Fitting a nanobody to a DUF4878 domain-containing protein

The site on this DUF4878 domain-containing protein posed a mixed chemical problem. Its helices and strands presented aromatic and aliphatic side chains, which favor burial, beside glutamates and an asparagine, which need polar partners when they lose their water. A nanobody had to accommodate both. All structures and binding outcomes here were predicted by computer, and none was measured.

Target sequence: MRRKPTALALAVALAAAFAACGESDQEQAREVAQDYVEASNEGDFEAVCELYSQQFIEELGVGDCAAFVEENSSGAESELELVDVRAREDVATADIDIVSEGGGPIRVGLRMELNDADEWEIVSLQ

Starting nanobody: QVQLVESGGGSVQAGGSLRLSCVASGDTFRINIMGWFRQAPGKEREGVAALSKIDGSTYYADSVKGRFTVSLDNAKNTVYLQMNSLKPEDTALYYCAATLFWGPVNIKPSNFSYWGQGTQVTVSA

Predicted starting complex, target first:
Amino acid sequence: MRRKPTALALAVALAAAFAACGESDQEQAREVAQDYVEASNEGDFEAVCELYSQQFIEELGVGDCAAFVEENSSGAESELELVDVRAREDVATADIDIVSEGGGPIRVGLRMELNDADEWEIVSLQ
Amino acid sequence: QVQLVESGGGSVQAGGSLRLSCVASGDTFRINIMGWFRQAPGKEREGVAALSKIDGSTYYADSVKGRFTVSLDNAKNTVYLQMNSLKPEDTALYYCAATLFWGPVNIKPSNFSYWGQGTQVTVSA
């Protein structure tokens, strides 16, 4: 399975071959969506913001992305659940349920696109 | 990449009504919350009402609850503010604004990414 290495994974990759196109685009997009859900639920809003494209951050027009996301999150009484991810060519969408006590889930979405480095980035919330 | 244009402002006597419109154009599929703000001379801009396009929820400032109603026509990309029982203290420049984020509906100006140019509402005693 092929992954772009992190700094630490780069050091490990000197000892191991990278998997060729092992993960499908769907699996790679799903991993980004899952990372978003996990980071959001853990309150790691710096990690959330690292998944956004730079253009999306600029469009939000905020000075501190992590502070903005924290202020606008649903809070501790709700949780995100990843429902489905569909990738086609260089575009992917993820369906996410916002689950809270006392109400049915609210379905929202992530739109993701491949950047020039073949990494999936979140480019809009739907 | 989103443009917002307000209309429907004007002068009215206390107790009267006005309906503001805000037409969104451009990448409107990315808009998740639309809201109305106002600024009177010498005062800070304050939130009036907002509506989530995601779940239809609304939020109103206490000063306008029961008098103002925000609504949306998705087919026209237009949000409305129906203002009834107007008072002189409602006199202000009214702005339409939009967020790109899906969080809870709110009227915090710092959470809104796009702004219109404003339409004047003047309420005479």
């Amino acid at each position: 399975m092929r992954r772009k290495p992190t700094a630490l994974a780069l050091a490990v990759a000197l000892a191991a071959a990278f998997a060729a196109c092992g993960e499908s685009d769907q699996e790679q997009a799903r991993e980004v969506a899952q990372d978003y859900v996990e980071a959001s639920n853990e309150g790691d809003f710096e990690a959330v913001c690292e998944l956004y494209s730079q253009q999306f951050i600029e469009e939000l027009g905020v000075g501190d992305c992590a502070a903005f996301v924290e202020e606008n999150s649903s809070g501790a009484e709700s949780e995100l659940e990843l429902v489905d991810v569909r990738a086609r060519e260089d575009v992917a969408t993820a369906d996410i349920d916002i689950v809270s006590e006392g109400g049915g889930p609210i379905r929202v979405g992530l739109r993701m696109e491949l950047n020039d480095a073949d990494e999936w980035e979140i480019v809009s919330l739907q | 990449q989103v443009q917002l244009v307000e209309s429907g402002g004007g002068s009215v006597q206390a107790g009267g009504s006005l309906r503001l419109s805000c037409v969104a154009s451009g990448d409107t599929f990315r808009i998740n919350i639309m809201g109305w703000f106002r600024q009177a001379p010498g005062k800070e801009r304050e939130g009036v009402a907002a509506l989530s396009k995601i779940d239809g929820s609304t939020y109103y400032a206490d000063s306008v609850k029961g008098r103002f109603t925000v609504s949306l026509d998705n087919a026209k990309n237009t949000v409305y503010l129906q203002m009834n029982s107007l008072k002189p203290e409602d006199t202000a420049l009214y702005y339409c604004a939009a967020t790109l984020f899906w969080g809870p509906v709110n009227i915090k100006p710092s959470n809104f990414s796009y702004w219109g140019q404003g339409t004047q509402v003047t309420v005479s005693a």

Numbering runs sequentially along each chain and follows no antibody scheme. In the starting model, the binder's CDR3 loop made most of the contacts, CDR1 reached target Glu59, and CDR2 lay against target Ile106 and Val108. Each trial edited the best design so far, called the reference, and was compared with it.

Trial 1. Changing binder leucine 100 to phenylalanine had a strongly unfavorable effect on predicted binding. In CDR3, the leucine had rested against target Phe56 and Glu59, whereas the edited binder could not be placed reliably. A rigid ring may have been too bulky beside this helix. The leucine stayed.

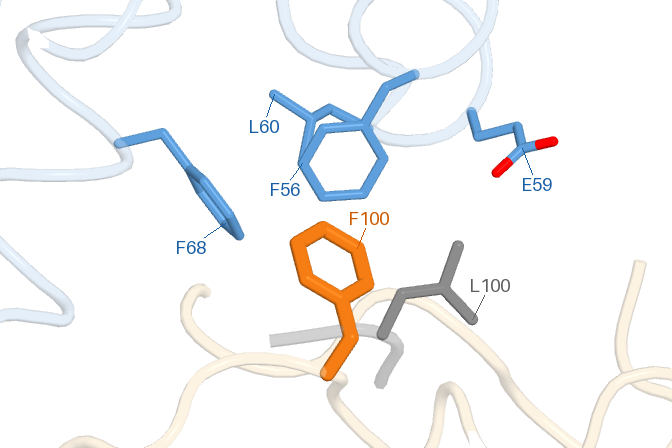
Binder leucine 100 to phenylalanine near target Phe56, Glu59, Leu60 and Phe68, with the old side chain gray, the new one orange and target residues blue. Dashes in these pictures mark polar contacts in a single prediction; the text follows the consensus of the predictions, so the two can differ.

Trial 2. Editing binder arginine 30 to isoleucine seemed to diminish modelled affinity greatly. This CDR1 arginine had formed a salt bridge with target Glu59 and a hydrogen bond to the backbone of target Val123. Isoleucine's side chain can do neither, which may explain why no dependable binding arrangement emerged. The edit was dropped.

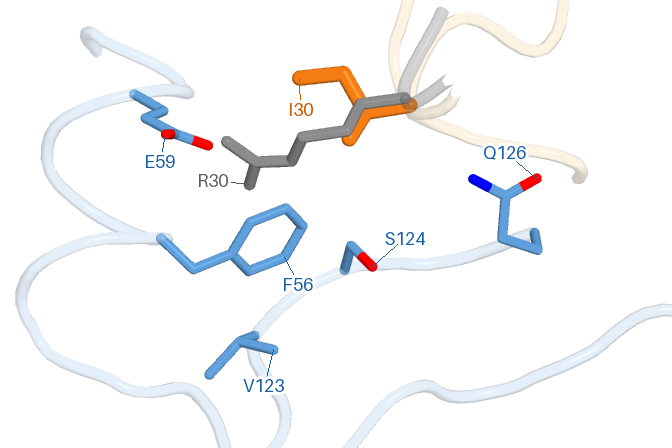
Binder arginine 30 to isoleucine, with target Glu59, Val123 and Ser124.

Trial 3. The binder with tyrosine 114 changed to leucine was a weaker predicted hit than the reference. The CDR3 tyrosine had only grazed target Glu59, yet without it the binder's placement became uncertain. So light a contact did not explain the loss. Tyrosine was retained.

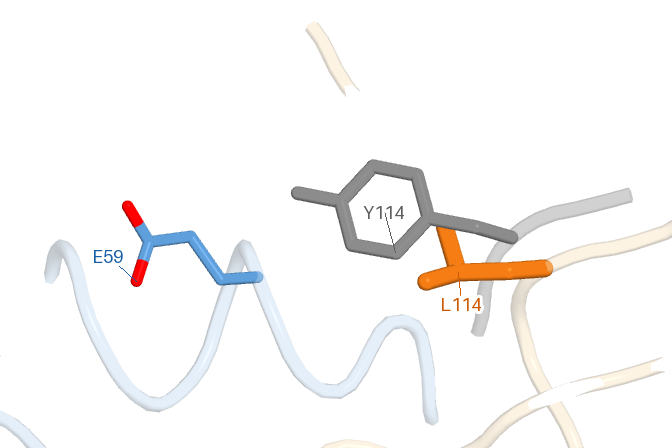
Binder tyrosine 114 to leucine, beside target Glu59.

Trial 4. With binder asparagine 111 changed to tyrosine, computed binding was likely better than that of the reference. The CDR3 asparagine had touched target Phe68 and Asn72 and hydrogen-bonded to the latter. Tyrosine kept both packing contacts without the bond, while binder Lys108 gained a hydrogen bond to target Asn72. The ring plausibly offered a broader surface as the lysine met the polar need. This design became the reference.

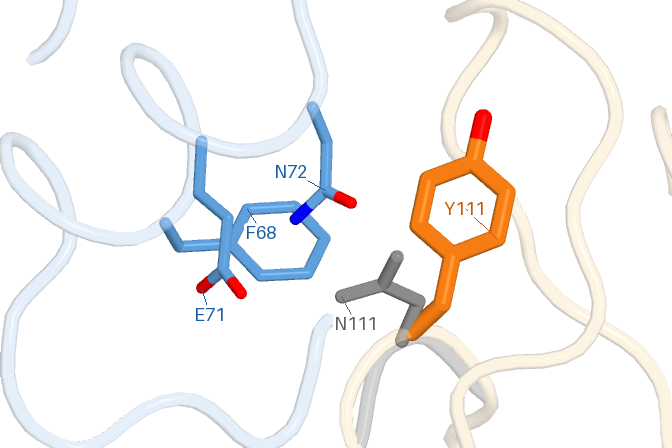
Binder asparagine 111 to tyrosine, with target Phe68, Glu71 and Asn72.

Trial 5. Changing binder glycine 103 to isoleucine was predicted to make a much looser binder. The CDR3 glycine had brushed target Asn72, while isoleucine settled against target Ile106. Binder Val105 and Tyr111 gained contacts, but binder Asp55 lost target Ile106, and binder Pro104 left target Ser73 and Ser74. The added bulk probably rearranged the loop at a net cost, and glycine was kept.

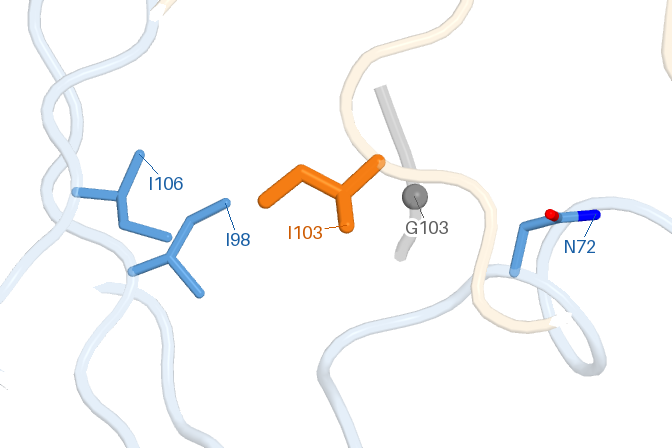
Binder glycine 103 to isoleucine, with target Asn72, Ile98 and Ile106.

Trial 6. After the edit of tyrosine 111 to threonine, the binder was expected to bind more loosely. Threonine contacted and hydrogen-bonded to target Asn72 but did not reach target Phe68. Binder Lys108 lost its bond to target Asn72, although binder Ser110 gained one to target Glu71. The new polar contacts apparently could not replace the ring, so the reference stood.

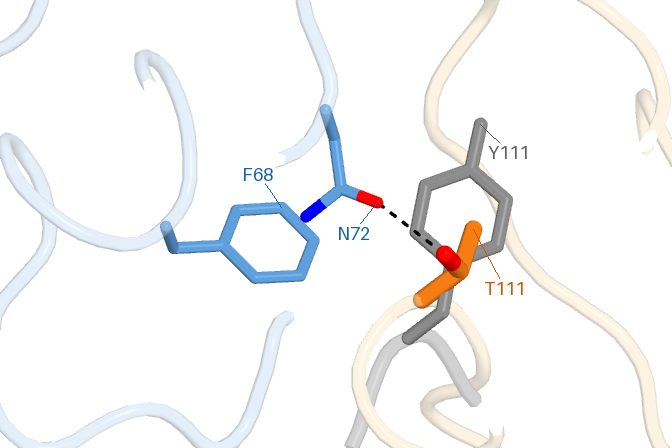
Binder tyrosine 111 to threonine, with target Phe68 and Asn72.

Trial 7. The predicted effect of changing binder isoleucine 54 to tryptophan was highly unfavorable. In the reference, this CDR2 isoleucine only skimmed target Ile106 and Val108. Tryptophan pressed against target Val108 and Gln126 and hydrogen-bonded to the latter's backbone. However, binder Asp55, Leu100 and Pro104 lost contact with target Ile106, Phe56 and Ser73, respectively. The large ring may have shifted the whole binder, and it was not kept.

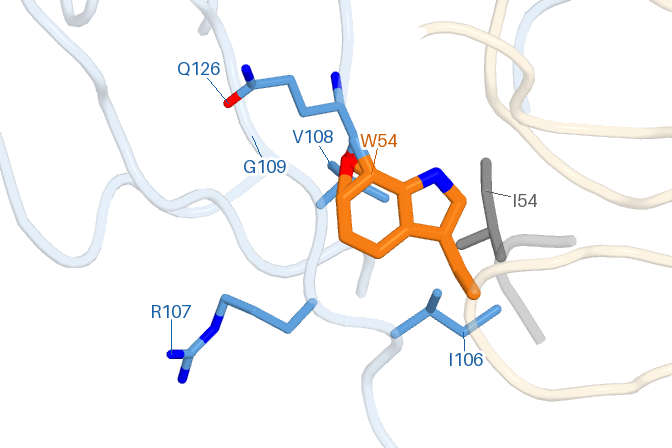
Binder isoleucine 54 to tryptophan, with target Ile106, Val108 and Gln126.

Trial 8. Editing binder tyrosine 111 to phenylalanine seemed to enhance computed affinity. The ring still lay against target Phe68 and Asn72, while binder Ser113 moved its hydrogen bond from the backbone of target Leu60 to that of Glu59. The tyrosine hydroxyl had made no bond to the target, so removing it perhaps lowered the cost of shedding water. Phenylalanine was carried forward.

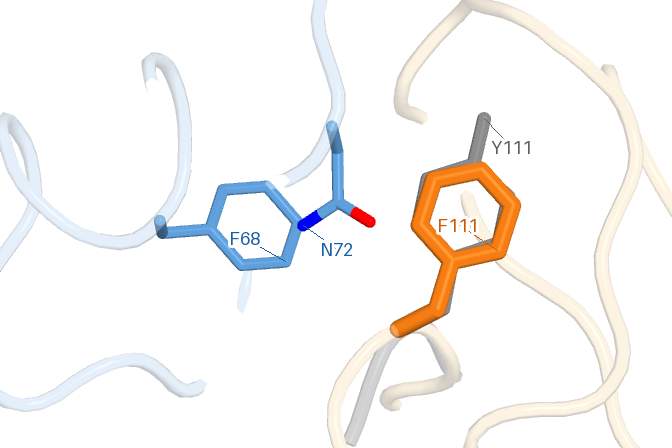
Binder tyrosine 111 to phenylalanine, with target Phe68 and Asn72.

Trial 9. The binder with tryptophan 102 changed to phenylalanine was modelled as a weaker hit than the reference. The CDR3 tryptophan had spread across target Tyr36, Val108, Gly109, Leu110, Leu125 and Gln126. Phenylalanine reached all of these except Gly109. Its smaller ring probably covered this largely hydrophobic patch less fully, and tryptophan remained.

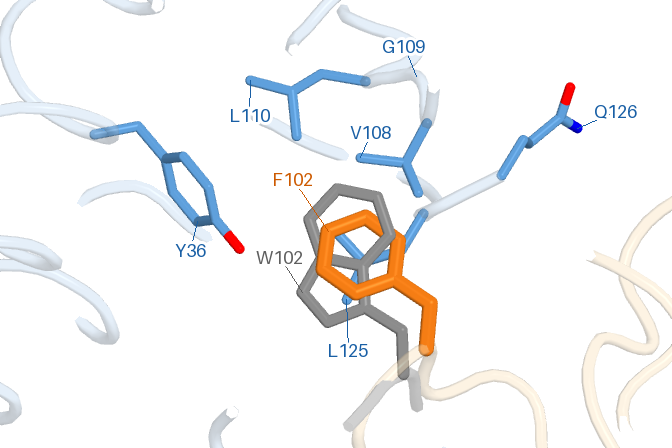
Binder tryptophan 102 to phenylalanine, with target Tyr36, Val108, Gly109, Leu110 and Leu125.

Trial 10. With binder serine 110 changed to valine, predicted binding was likely far worse than that of the reference. The CDR3 serine had been in marginal contact with target Phe68 and Glu71, and valine merely brushed the former. Binder Lys108 lost its hydrogen bond to target Asn72, while binder Ser113 gained one to the backbone of target Leu60. These small shifts left the large loss unexplained. The edit was discarded.

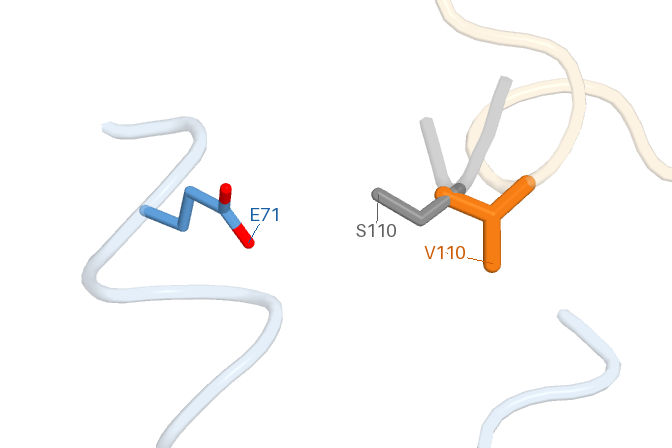
Binder serine 110 to valine, beside target Glu71.

Trial 11. Changing binder tryptophan 102 to leucine was computed to make a far looser binder. Tryptophan had covered the patch around target Tyr36, Leu110 and Leu125, but leucine yielded no trustworthy model of the complex. Together with the milder loss for phenylalanine, this suggested a need for broad aromatic surface. The reference was unchanged.

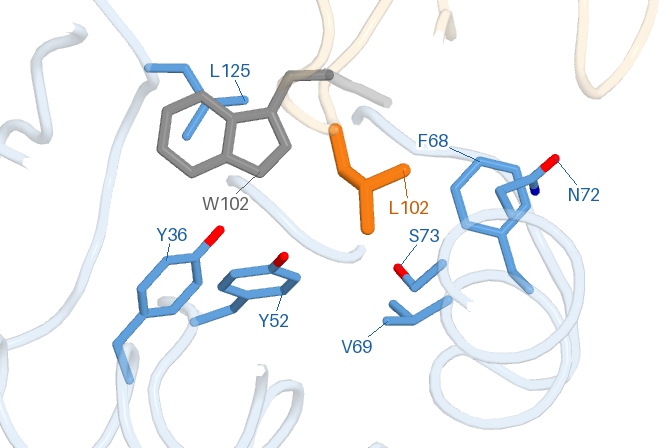
Binder tryptophan 102 to leucine, with target Tyr36, Tyr52, Phe68, Val69 and Leu125.

Trial 12. After the edit of proline 104 to isoleucine, the binder was predicted to bind more loosely. The CDR3 proline had nestled against the target loop at Ser73 and Ser74, whereas isoleucine scarcely reached target Ser74 and Ser100. New hydrogen bonds appeared elsewhere, but binder Lys108 lost its links to target Glu71 and Asn72, and binder Leu100 left target Phe56. Proline, which may have held CDR3 in shape, was kept.

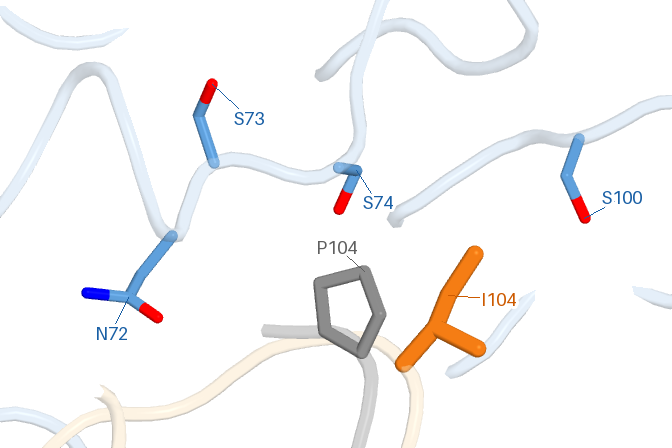
Binder proline 104 to isoleucine, with target Asn72, Ser73, Ser74 and Ser100.

Trial 13. Changing binder isoleucine 33 to glycine had a favorable effect on predicted binding. Neither residue at this CDR1 position made lasting contact with the target. Elsewhere, binder Leu100 gained packing against target Glu59, and binder Asn106 and Ser113 gained hydrogen bonds to target Asn72 and the target Leu60 backbone, respectively. Binder Phe101 lost target Leu60, and binder Phe111 lost target Phe68. The benefit was presumably indirect, perhaps from giving CDR3 room to settle. This design became the reference.

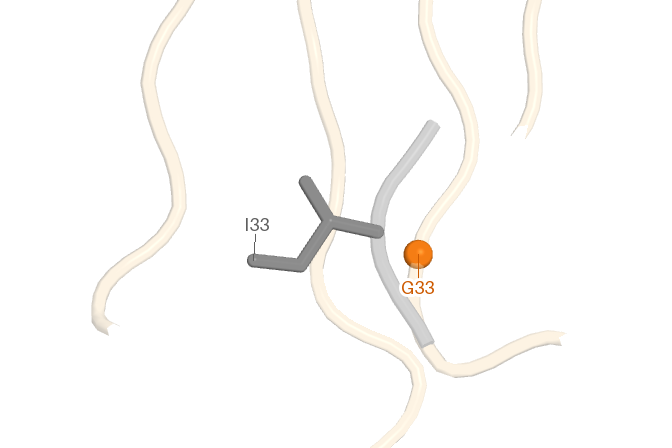
Binder isoleucine 33 to glycine, with no target residue near enough to be drawn.

Trial 14. Editing binder proline 104 to serine seemed to diminish predicted affinity sharply. Packing against target Ser73 and Ser74 gave way to a faint touch on target Asn72, and binder Lys108 and Ser113 each lost hydrogen bonding. Both a hydrophobic and a polar replacement had now fared worse, suggesting that proline's constrained ring mattered. The edit was set aside.

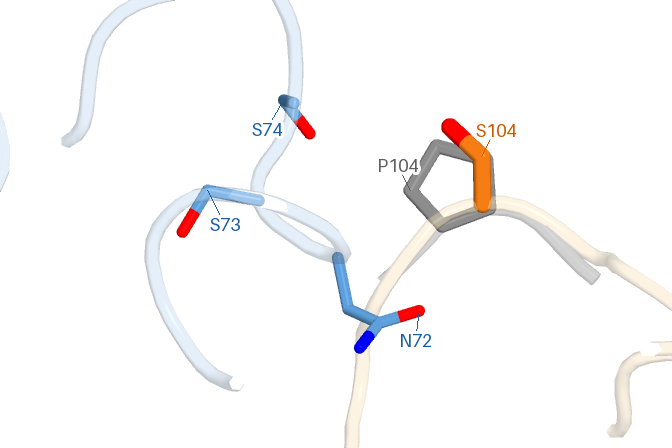
Binder proline 104 to serine, with target Asn72, Ser73 and Ser74.

Trial 15. The binder with phenylalanine 101 changed to leucine was a much weaker predicted hit than the reference. The CDR3 ring had spanned target Phe68, Val69, Asn72 and Leu125, of which leucine kept only Phe68. Binder Lys108 and Ser113 also lost hydrogen bonds. Leucine was probably too small to bridge helix and strand, and phenylalanine stayed.

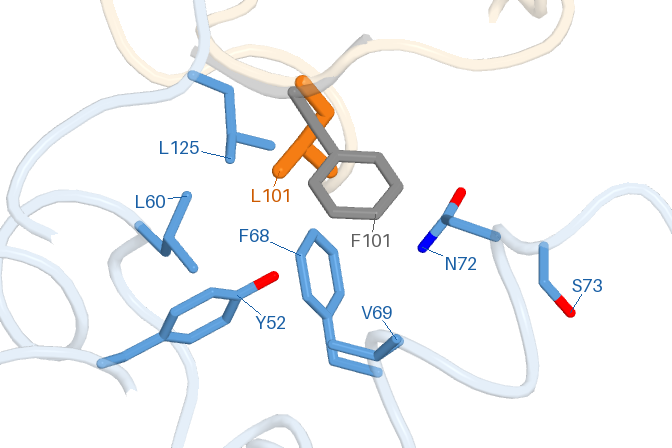
Binder phenylalanine 101 to leucine, with target Phe68, Val69, Asn72 and Leu125.

The best design overall came from trial 13. It combined isoleucine 33 to glycine with asparagine 111 to phenylalanine, reached by way of tyrosine. It was predicted to bind far better than the starting nanobody, with a confidently modelled interface.

Final nanobody: QVQLVESGGGSVQAGGSLRLSCVASGDTFRINGMGWFRQAPGKEREGVAALSKIDGSTYYADSVKGRFTVSLDNAKNTVYLQMNSLKPEDTALYYCAATLFWGPVNIKPSFFSYWGQGTQVTVSA

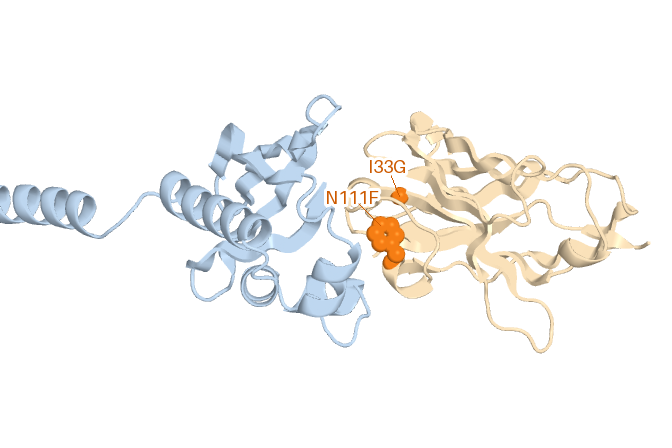
The final complex, with the target pale blue, the binder pale orange and the side chains that differ from the start as orange spheres.

For this target, the predictions favored an aromatic core in CDR3: binder Phe101 bridging target Phe68 and Leu125, and binder Trp102 covering the patch around target Tyr36 and Leu110. Around that core, they preferred the binder's aliphatic Leu100, small Gly103 and rigid Pro104. At binder position 111, a ring without a hydroxyl did best, ending up against target Asn72. Away from the target, glycine was preferred to isoleucine at binder position 33.

The favored design also paired the target's polar groups. Binder Arg30 and Lys108 formed salt bridges with target Glu59 and Glu71, respectively, and binder Asn32, Asn106, Ser113 and Tyr114 supplied hydrogen bonds, although of these only Arg30 and Tyr114 were tested by an edit. The predictions argued against shrinking the binder's aromatic side chains to nonaromatic ones, trading Trp102 for a smaller ring, replacing Arg30 or Pro104, or adding bulk at binder positions 54, 100, 103 and 110, even where the larger residue made new contacts of its own.